# Antibody Fv design against a bacterial ABM domain-containing protein

Target, a bacterial ABM domain-containing protein (residues unprefixed): MVTHLHVGFKIKNYEQWKQGYDASAKLRKASGEISFQVFRNVDDPNTVTVLSAQKSAEKVQAFLDSPDLKARMKAAGIIEMGRMLIMEQMDSGTH

Starting Fv (heavy chain H:, light chain L:, each numbered sequentially): VH: QVQLVQSGAEVKKPGASVKVSCETSGYSFLVRPISWVRQAPGHGLEWMGWILAIMDTTNYAQKLQGRVTMTTDTSTSTAYMELRSLRSDDTAVYYCARGLYNFEPAKYWGQGTLVTVSS VL: DIQMTQSPSSVSASVGDRVTITCRASQGISNGLAWFQHKPGKAPKLLIYAASSLQSGVPSRFSGSGSGTDFTLTISSLQPEDFATYYCQQGYTRRYTFGQGTRLEIK

The two are predicted to dock like this:
């Protein structure tokens, strides 16, 4: 079943963070990421939210257990991590 | 399977320090805060603080500010709680605990560590 | 820090009784409230999270309600294994706090 992640970060600099985020794309895909959306808070542009669709909870767990994840997040300029939500998608659409 | 295994009981004198360990297994250690909770004899549960390893951030209960230090060792997935300047009313069972996801209420608990402070 | 006040401090009840325990926060905490069961010699057990959501594996006789400052844990039909001390905990702020506890005893 597809699992959705919602996670927020406070970051030093968006361009620095985005470079690190983009550099991890192959690793995230190999770990089961199907799609992602990145949002910046309009009132605080150094707060970002990522919505990620994942193939399975087990593969997400393996990614989160990666030994170098802490170093990569620090290098990307993440200064705080907000609540991570594991969600089930109930609906989607376009108009 | 998430497991939290704590270090053994300790006996300390007033003014000393104690450091309790909590070795975790199962879900990712880095992204899930480890909380420390204690219970003195005849008293209720008291939240002491938490540590989030991936950010090296801590948050302590107001009354313990300055006396408590929480640390982690990422290579062993172990959290530590050090309480300094011990007093007799620090005698308690100390628990480590964590939720299924970060900042969720704690579902998983260690077995508890009795710390006795006596002269 | 947010103060959490439980009522009553203890309750004596019989198997089959309906038991209600209340918890009041010193300021609004939305639905950021959990309920725990604690038995001597065991680690605390999570019963309810987000004020009203039943934790997996917890019997359906347990229920939670409320939001804001006033919260209730209800055991609809008390069983012998339910004799324990019950705690509310707010997790709305990052400095969590427990209520003082409610001891549920067999009558």
């Amino acid at each position: 079943m597809v699992t959705h992640l919602h996670v927020g970060f406070k970051i030093k600099n968006y361009e620095q963070w985005k470079q690190g985020y983009d550099a991890s794309a192959k690793l995230r895909k190999a770990s089961g990421e199907i799609s992602f959306q990145v949002f910046r808070n309009v009132d605080d542009p150094n707060t970002v939210t990522v919505l990620s669709a994942q193939k399975s909870a087990e593969k997400v767990q393996a990614f989160l257990d990666s030994p170098d994840l802490k170093a990569r997040m620090k290098a990307a300029g993440i200064i705080e991590m907000g609540r991570m939500l594991i969600m089930e998608q109930m609906d989607s659409g376009t108009h | 399977q998430v497991q939290l295994v704590q270090s053994g009981a300790e006996v300390k004198k007033p003014g000393a320090s104690v450091k309790v360990s909590c070795e975790t297994s199962g879900y990712s250690f880095l992204v899930r805060p480890i909380s420390w909770v204690r219970q003195a004899p005849g008293h209720g549960l008291e939240w002491m603080g938490w540590i989030l390893a991936i950010m090296d951030t801590t948050n302590y209960a107001q009354k313990l500010q300055g006396r408590v230090t929480m640390t982690t060792d990422t290579s062993t997935s172990t959290a530590y709680m050090e309480l300094r300047s011990l007093r007799s009313d620090d005698t308690a069972v100390y628990y480590c605990a964590r939720g299924l996801y970060n900042f969720e209420p704690a579902k998983y608990w260690g077995q508890g560590t009795l710390v006795t402070v006596s002269s | 820090d947010i103060q959490m006040t439980q009522s009553p401090s203890s309750v004596s009840a019989s198997v089959g009784d309906r038991v209600t325990i209340t918890c009041r926060a010193s300021q609004g905490i939305s639905n950021g409230l959990a309920w725990f069961q604690h038995k001597p010699g065991k680690a605390p057990k999570l019963l309810i999270y987000a004020a009203s959501s039943l934790q997996s594996g917890v019997p359906s006789r347990f229920s939670g309600s409320g939001s804001g400052t006033d919260f209730t844990l209800t055991i609809s039909s008390l069983q012998p294994e339910d004799f324990a001390t019950y705690y509310c905990q707010q997790g709305y702020t990052r400095r969590y706090t427990f209520g003082q506890g409610t001891r549920l005893e067999i009558k």

All structures and binding effects described here are computed, not measured.

## H:A53N, H:I54L and H:Y101N

Together, these replacements send computed binding sharply down. In the starting design, the H:A53 backbone hydrogen-bonds to K70, H:I54 rests against the helical residues L69, K70 and M73, and H:Y101 contacts I86. The candidate cannot be placed reliably on the target, and no single replacement can be blamed.

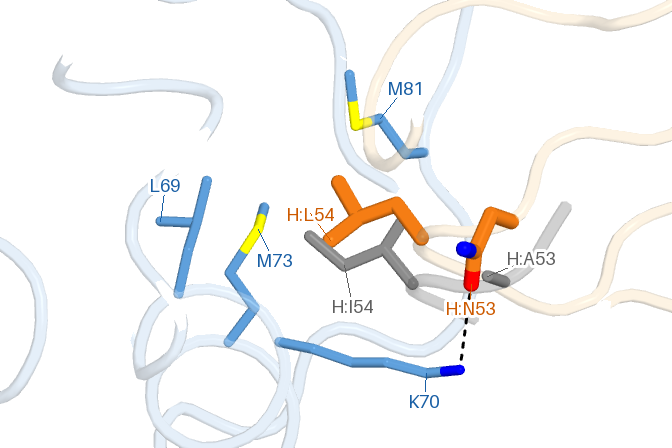
H:I54L and H:A53N near L69, K70, M73 and M81, with old side chains gray, new ones orange and target residues blue. Only one of the repeated predictions is pictured each time, with dashes for its possible hydrogen bonds; the text counts only contacts that most of the models share.

## L:G32E

This CDR-L1 replacement leaves computed binding about level. Glycine has no steady contact, and glutamate only grazes R83 despite their opposite charges. H:S28 also loses its hydrogen bond to D65. The starting sequence remains the working design.

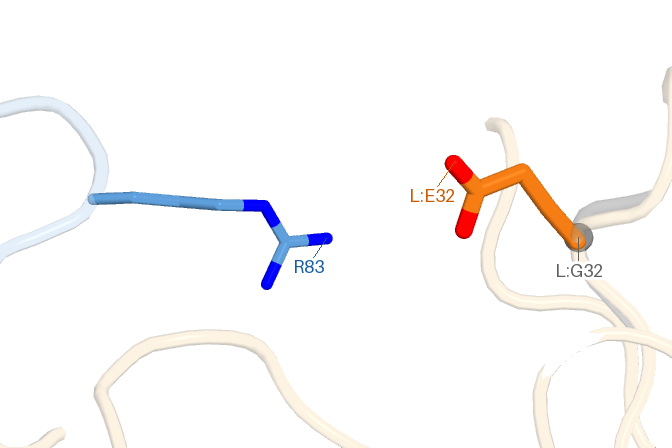
L:G32E near R83, with the old binder overlaid on the new pose.

## H:S28D

The H:S28D candidate is predicted to bind far more weakly. The CDR-H1 serine sits against L64 and hydrogen-bonds to its backbone and to D65. Aspartate yields no reliable pose, possibly because its negative charge repels D65.

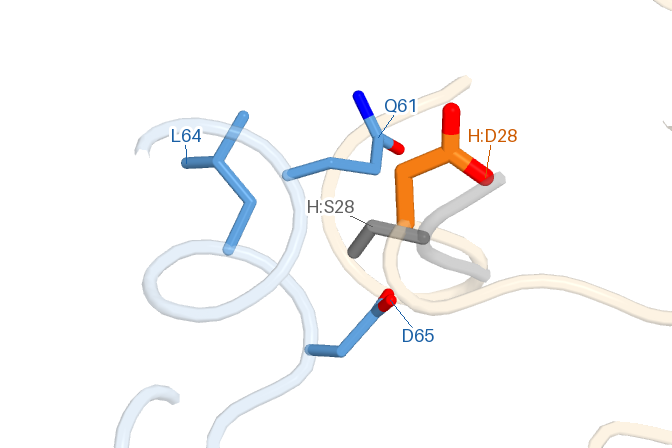
H:S28D, overlaid on the earlier design's pose, near Q61, L64 and D65.

## H:L52I

Computed binding drops steeply with H:L52I. The CDR-H2 leucine only brushes M81, so that contact hardly explains why the pose becomes uncertain. Isoleucine branches closer to the backbone, which may disturb the loop.

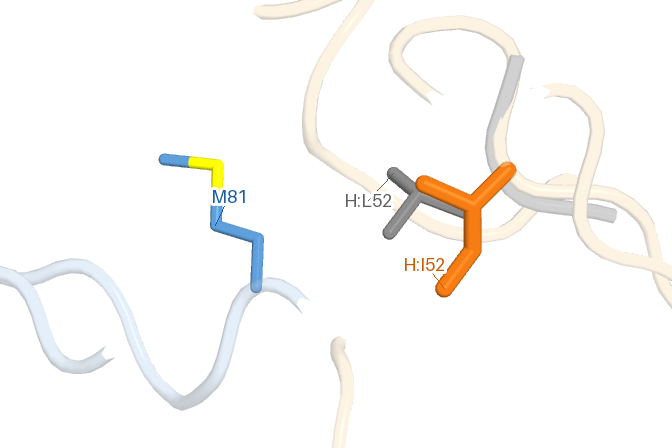
H:L52I beside M81.

## H:M55L

H:M55L is predicted to be helpful and enters the working design. Methionine lies against I78 and I79, whereas leucine contacts M73, I78, E80 and M81. Its compact, branched shape may fit better into this largely nonpolar patch between helix and strand.

Elsewhere, H:L30 meets D65 and H:R32 hydrogen-bonds to the M84 backbone. H:Y101 slips off I86, and the hydrogen bonds from H:S28 to D65 and from H:N102 to M84 disappear.

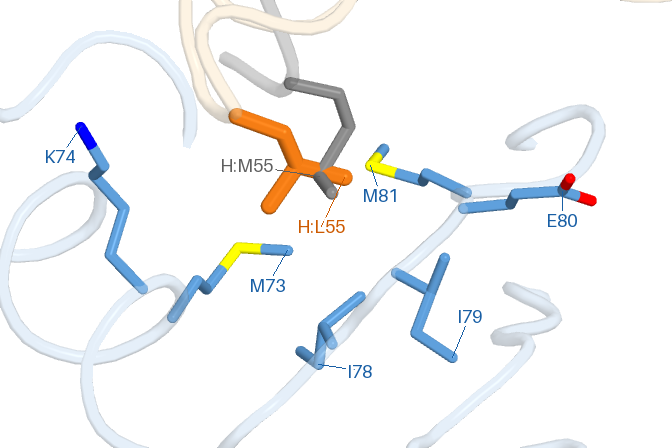
H:M55L among M73, K74, I78, I79, E80 and M81.

## H:Y101K

With H:Y101K, computed binding goes down. The CDR-H3 tyrosine now only skims R83, and lysine finds no steady partner. The bond from H:R32 to the M84 backbone is also lost. A positive charge may be unwelcome near R83, or the ring may support the loop.

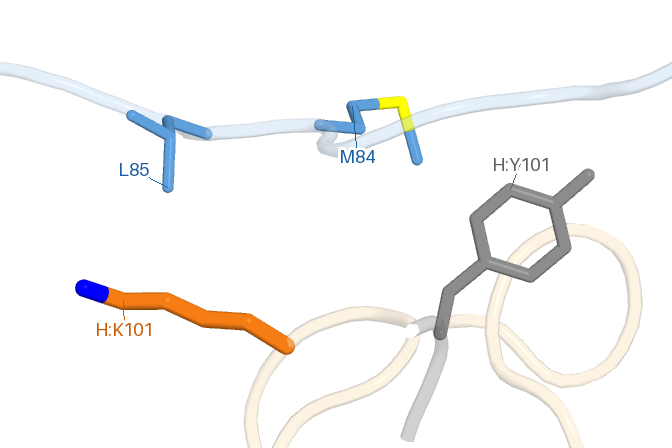
H:Y101K near M84 and L85, with the old binder overlaid on the new pose.

## H:L30Y

This CDR-H1 replacement is predicted to be very harmful. Leucine lies against the helix at D65, while tyrosine leaves the binding geometry unresolved. The rigid ring may be too large for the space.

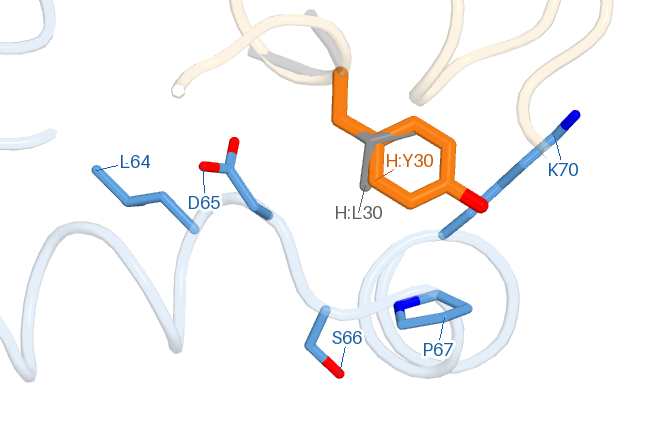
H:L30Y near L64, D65, S66, P67 and K70.

## H:I54W, H:L55H and H:Y101F

The combined candidate is predicted to bind much more weakly and has no dependable pose. H:I54 and H:L55 cover the nonpolar surface from L69 to M81, where rings could crowd the fit and histidine adds polarity. H:Y101, in slight contact with R83, loses its hydroxyl. The separate effects are unknown.

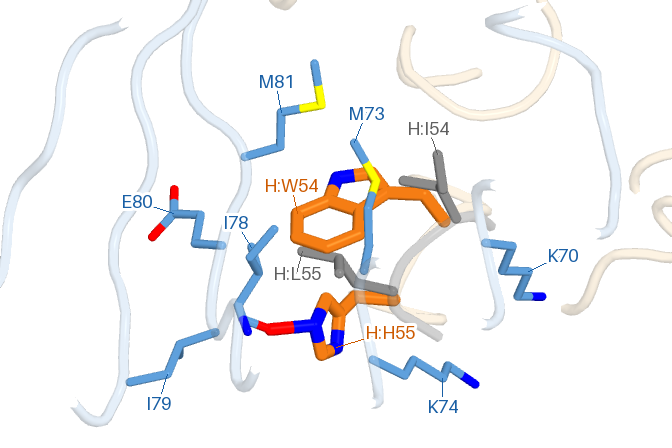
H:I54W and H:L55H near K70, M73, K74, I78, I79, E80 and M81.

## H:L52V

Computed binding falls sharply with H:L52V. As with isoleucine, the light touch on M81 gives way to an uncertain pose. Both substitutes branch at the first side-chain carbon, suggesting that the loop depends on leucine's shape as well as its hydrophobicity.

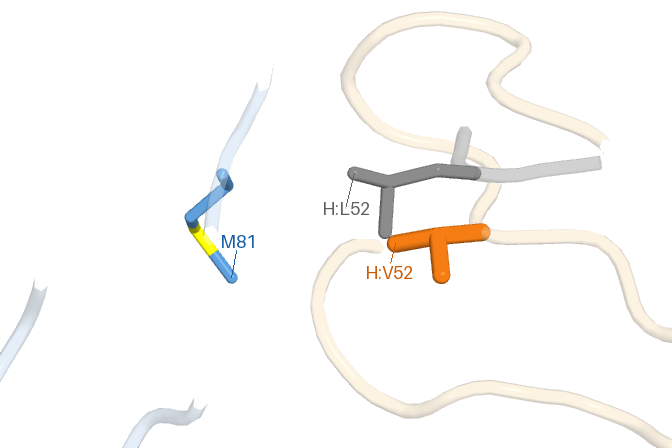
H:L52V beside M81.

## H:A53W

Tryptophan at H:53 is predicted to be strongly harmful. Alanine brings the CDR-H2 backbone close enough to hydrogen-bond to K70. The candidate has no trustworthy pose, plausibly because so large a ring obstructs that approach.

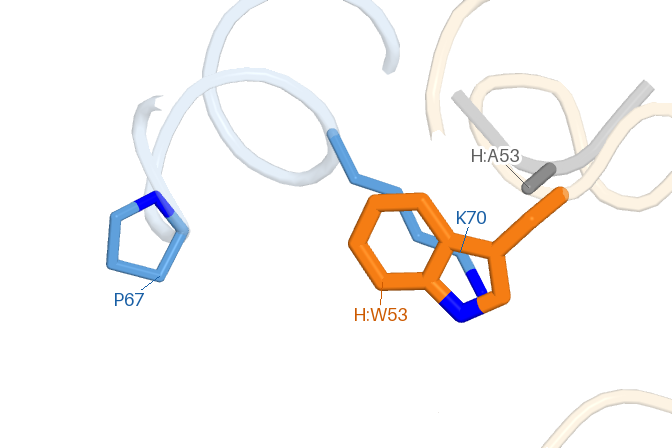
H:A53W near P67 and K70.

## H:D56I

H:D56I drives computed binding far down. In the working design, this CDR-H2 aspartate forms salt bridges with K70 and K74, on successive helical turns. Isoleucine cannot pair with either charge, a likely reason why no reliable pose emerges.

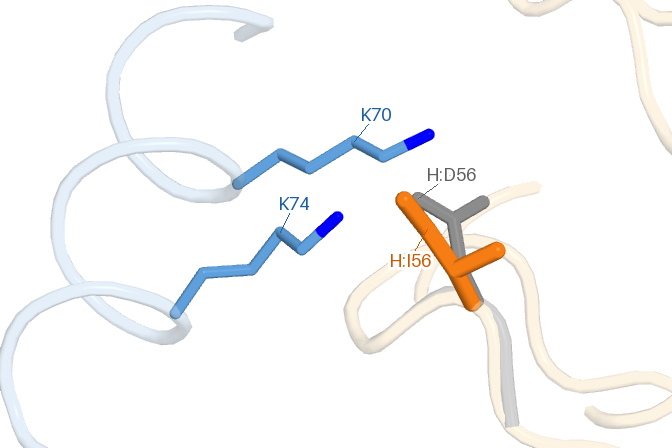
H:D56I, overlaid on the earlier design's pose, near K70 and K74.

## H:Y27D

This CDR-H1 replacement is predicted to be harmless but brings no gain, so it is not kept. Tyrosine leans on Q61, which aspartate only grazes. H:S28 switches its hydrogen bond from Q61 to D65, and H:R32 releases the M84 backbone. The ring appears dispensable.

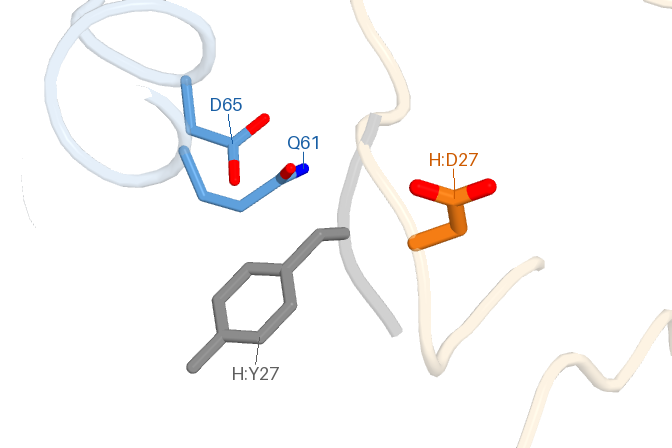
H:Y27D near Q61 and D65.

## H:A53E

The H:A53E candidate is predicted to bind more weakly. A salt bridge to K70 takes the place of alanine's backbone hydrogen bond, but H:L55 loses contact with M73. Together with the tryptophan result, this suggests that small size matters more here than complementary charge.

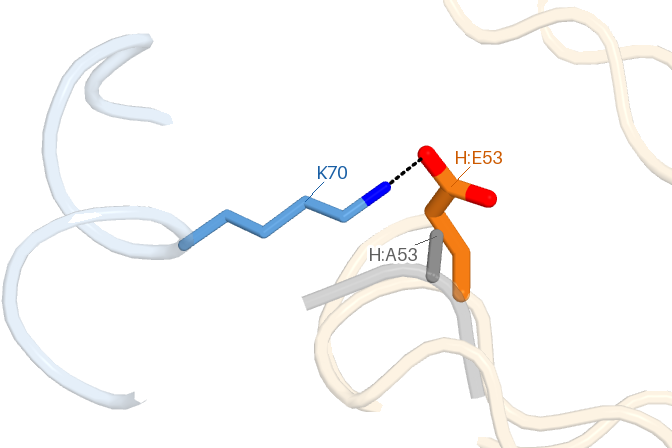
H:A53E beside K70.

## H:I54V

Computed binding goes up with H:I54V, which joins H:M55L in the working design. Valine keeps isoleucine's contacts with L69, K70 and M73, and H:F103 gains one with G82. The hydrogen bonds from H:R32 to M84 and from H:A53 to K70 are lost, so the contacts do not clearly explain the gain. The smaller side chain may settle more easily against the helix.

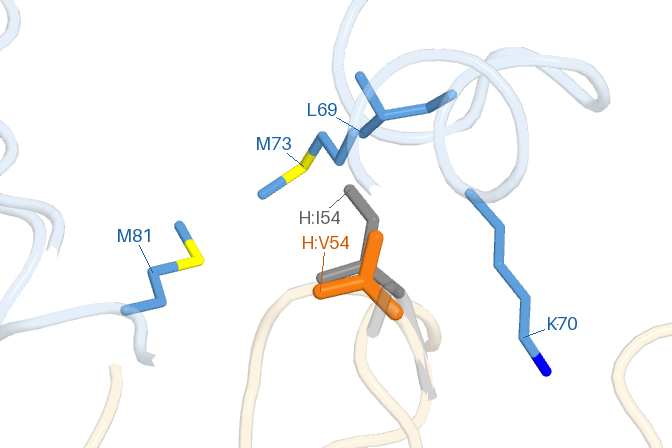
H:I54V near L69, K70, M73 and M81.

## L:G91Y

This CDR-L3 replacement makes little difference to computed binding and is not adopted. Glycine and tyrosine both only skirt R83, although the H:A53 backbone bond to K70 returns. The ring seems to fit without finding a useful partner.

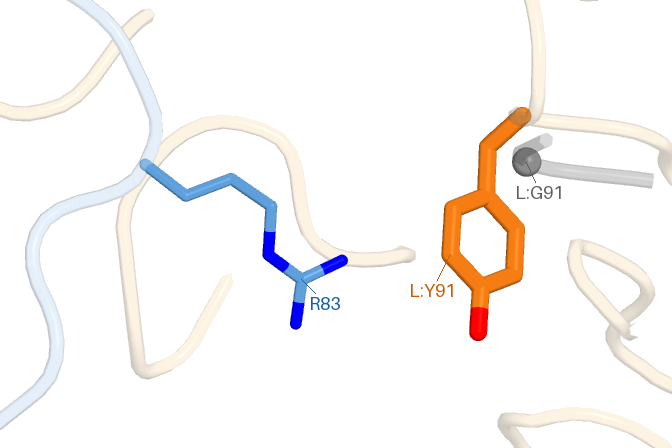
L:G91Y near R83.

## H:N102W

H:N102W is predicted to be harmful. The CDR-H3 asparagine lies along R83 and M84 and hydrogen-bonds to the backbone of G82 and M84. Tryptophan spreads over M81 through M84 but makes neither bond, while H:V31 loses M81 and H:F103 loses G82. This target loop's exposed backbone appears to favor a small polar partner over broader coverage.

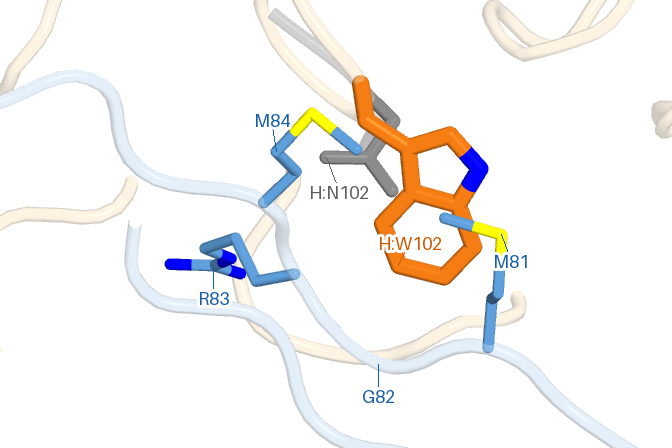
H:N102W against M81, G82, R83 and M84.

## H:S28G, H:P33Q and L:G32E

This candidate is predicted to bind more tightly, and all three replacements enter the working design. H:G28 hydrogen-bonds to D65 through its backbone, whereas serine bonded to Q61. Neither proline nor glutamine at H:33 contacts the target steadily. L:E32 forms a salt bridge with R83, which glycine could not, while H:E104 gives up its own. H:R32 bonds to Q61, and the H:A53 backbone regains K70.

Glycine and the loss of proline may let CDR-H1 reseat, but the credit cannot be divided. L:G32E alone was neutral in the starting design.

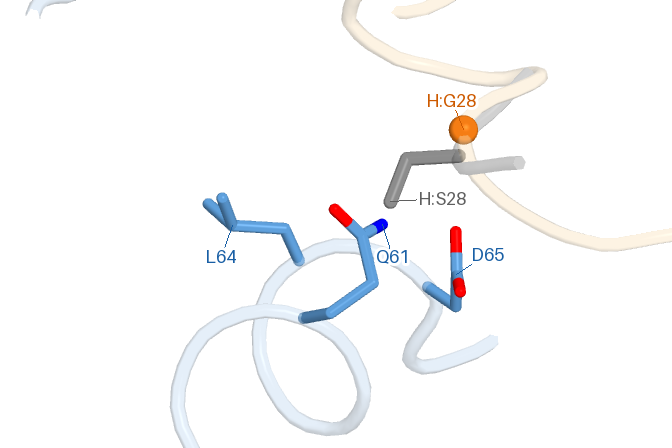
H:S28G near Q61, L64 and D65.

## H:Y27F, H:R32H and H:Y101F

Computed binding goes far down with this combination. H:F27 only brushes Q61 and D65, where tyrosine rested on Q61. H:H32 lacks arginine's hydrogen bond to Q61, and H:F101 lacks tyrosine's regained contact with I86. H:G28 and H:L30 also let go of D65, and H:N102 loses its bond to G82. Shortening arginine and removing hydroxyls may loosen both loops, but no replacement is isolated.

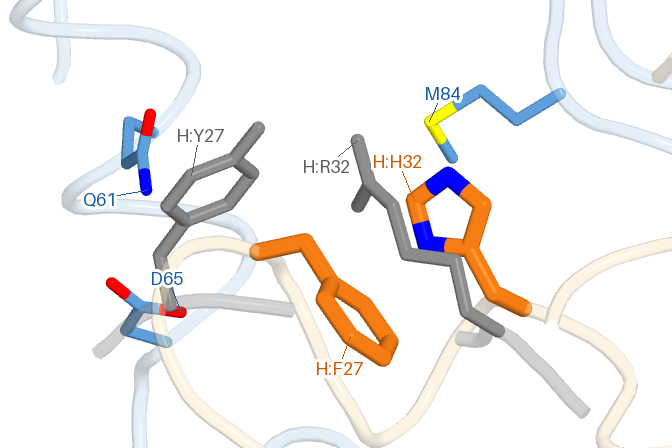
H:Y27F and H:R32H near Q61, D65 and M84.

## The final design

The best design carries H:S28G, H:P33Q, H:I54V, H:M55L and L:G32E. It is predicted to bind far more tightly than the starting Fv, with a confidently modelled interface.

Final sequence: VH: QVQLVQSGAEVKKPGASVKVSCETSGYGFLVRQISWVRQAPGHGLEWMGWILAVLDTTNYAQKLQGRVTMTTDTSTSTAYMELRSLRSDDTAVYYCARGLYNFEPAKYWGQGTLVTVSS VL: DIQMTQSPSSVSASVGDRVTITCRASQGISNELAWFQHKPGKAPKLLIYAASSLQSGVPSRFSGSGSGTDFTLTISSLQPEDFATYYCQQGYTRRYTFGQGTRLEIK

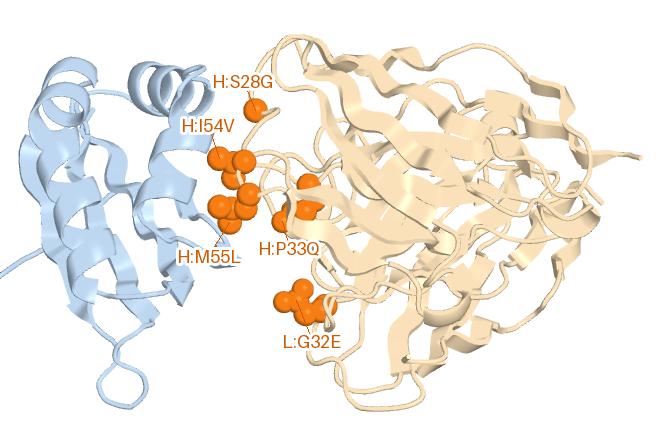
The final complex, with the target pale blue, the binder pale orange and side chains that differ from the start as orange spheres.

## What this target wants from a binder

The predictions favor compact aliphatic side chains over the surface formed by L64, L69, M73, I78, M81 and M84. H:L30, H:V31, H:L52, H:V54 and H:L55 supply these, and exact shape matters: leucine is preferred to methionine at H:55, and valine to isoleucine at H:54. A small H:A53 leaves the backbone within reach of K70.

Around this patch, the models favor an acid at H:56 for K70 and K74, and asparagine at H:102 for the G82 and M84 backbone. In the final model, H:Y27 and H:R32 meet Q61, H:G28 bonds to D65, H:Y101 covers I86, and H:F103 lies on G82 and R83. L:E32 pairs with R83 and L:R94 with E80, though the separate value of these pairs is not established.

The predictions argue against aromatic bulk at H:30, H:53 and H:102, isoleucine or valine at H:52, aspartate at H:28, lysine at H:101, and removing the acid at H:56. They also disfavor glutamate at H:53, where a new salt bridge comes with a loss of neighboring nonpolar contact.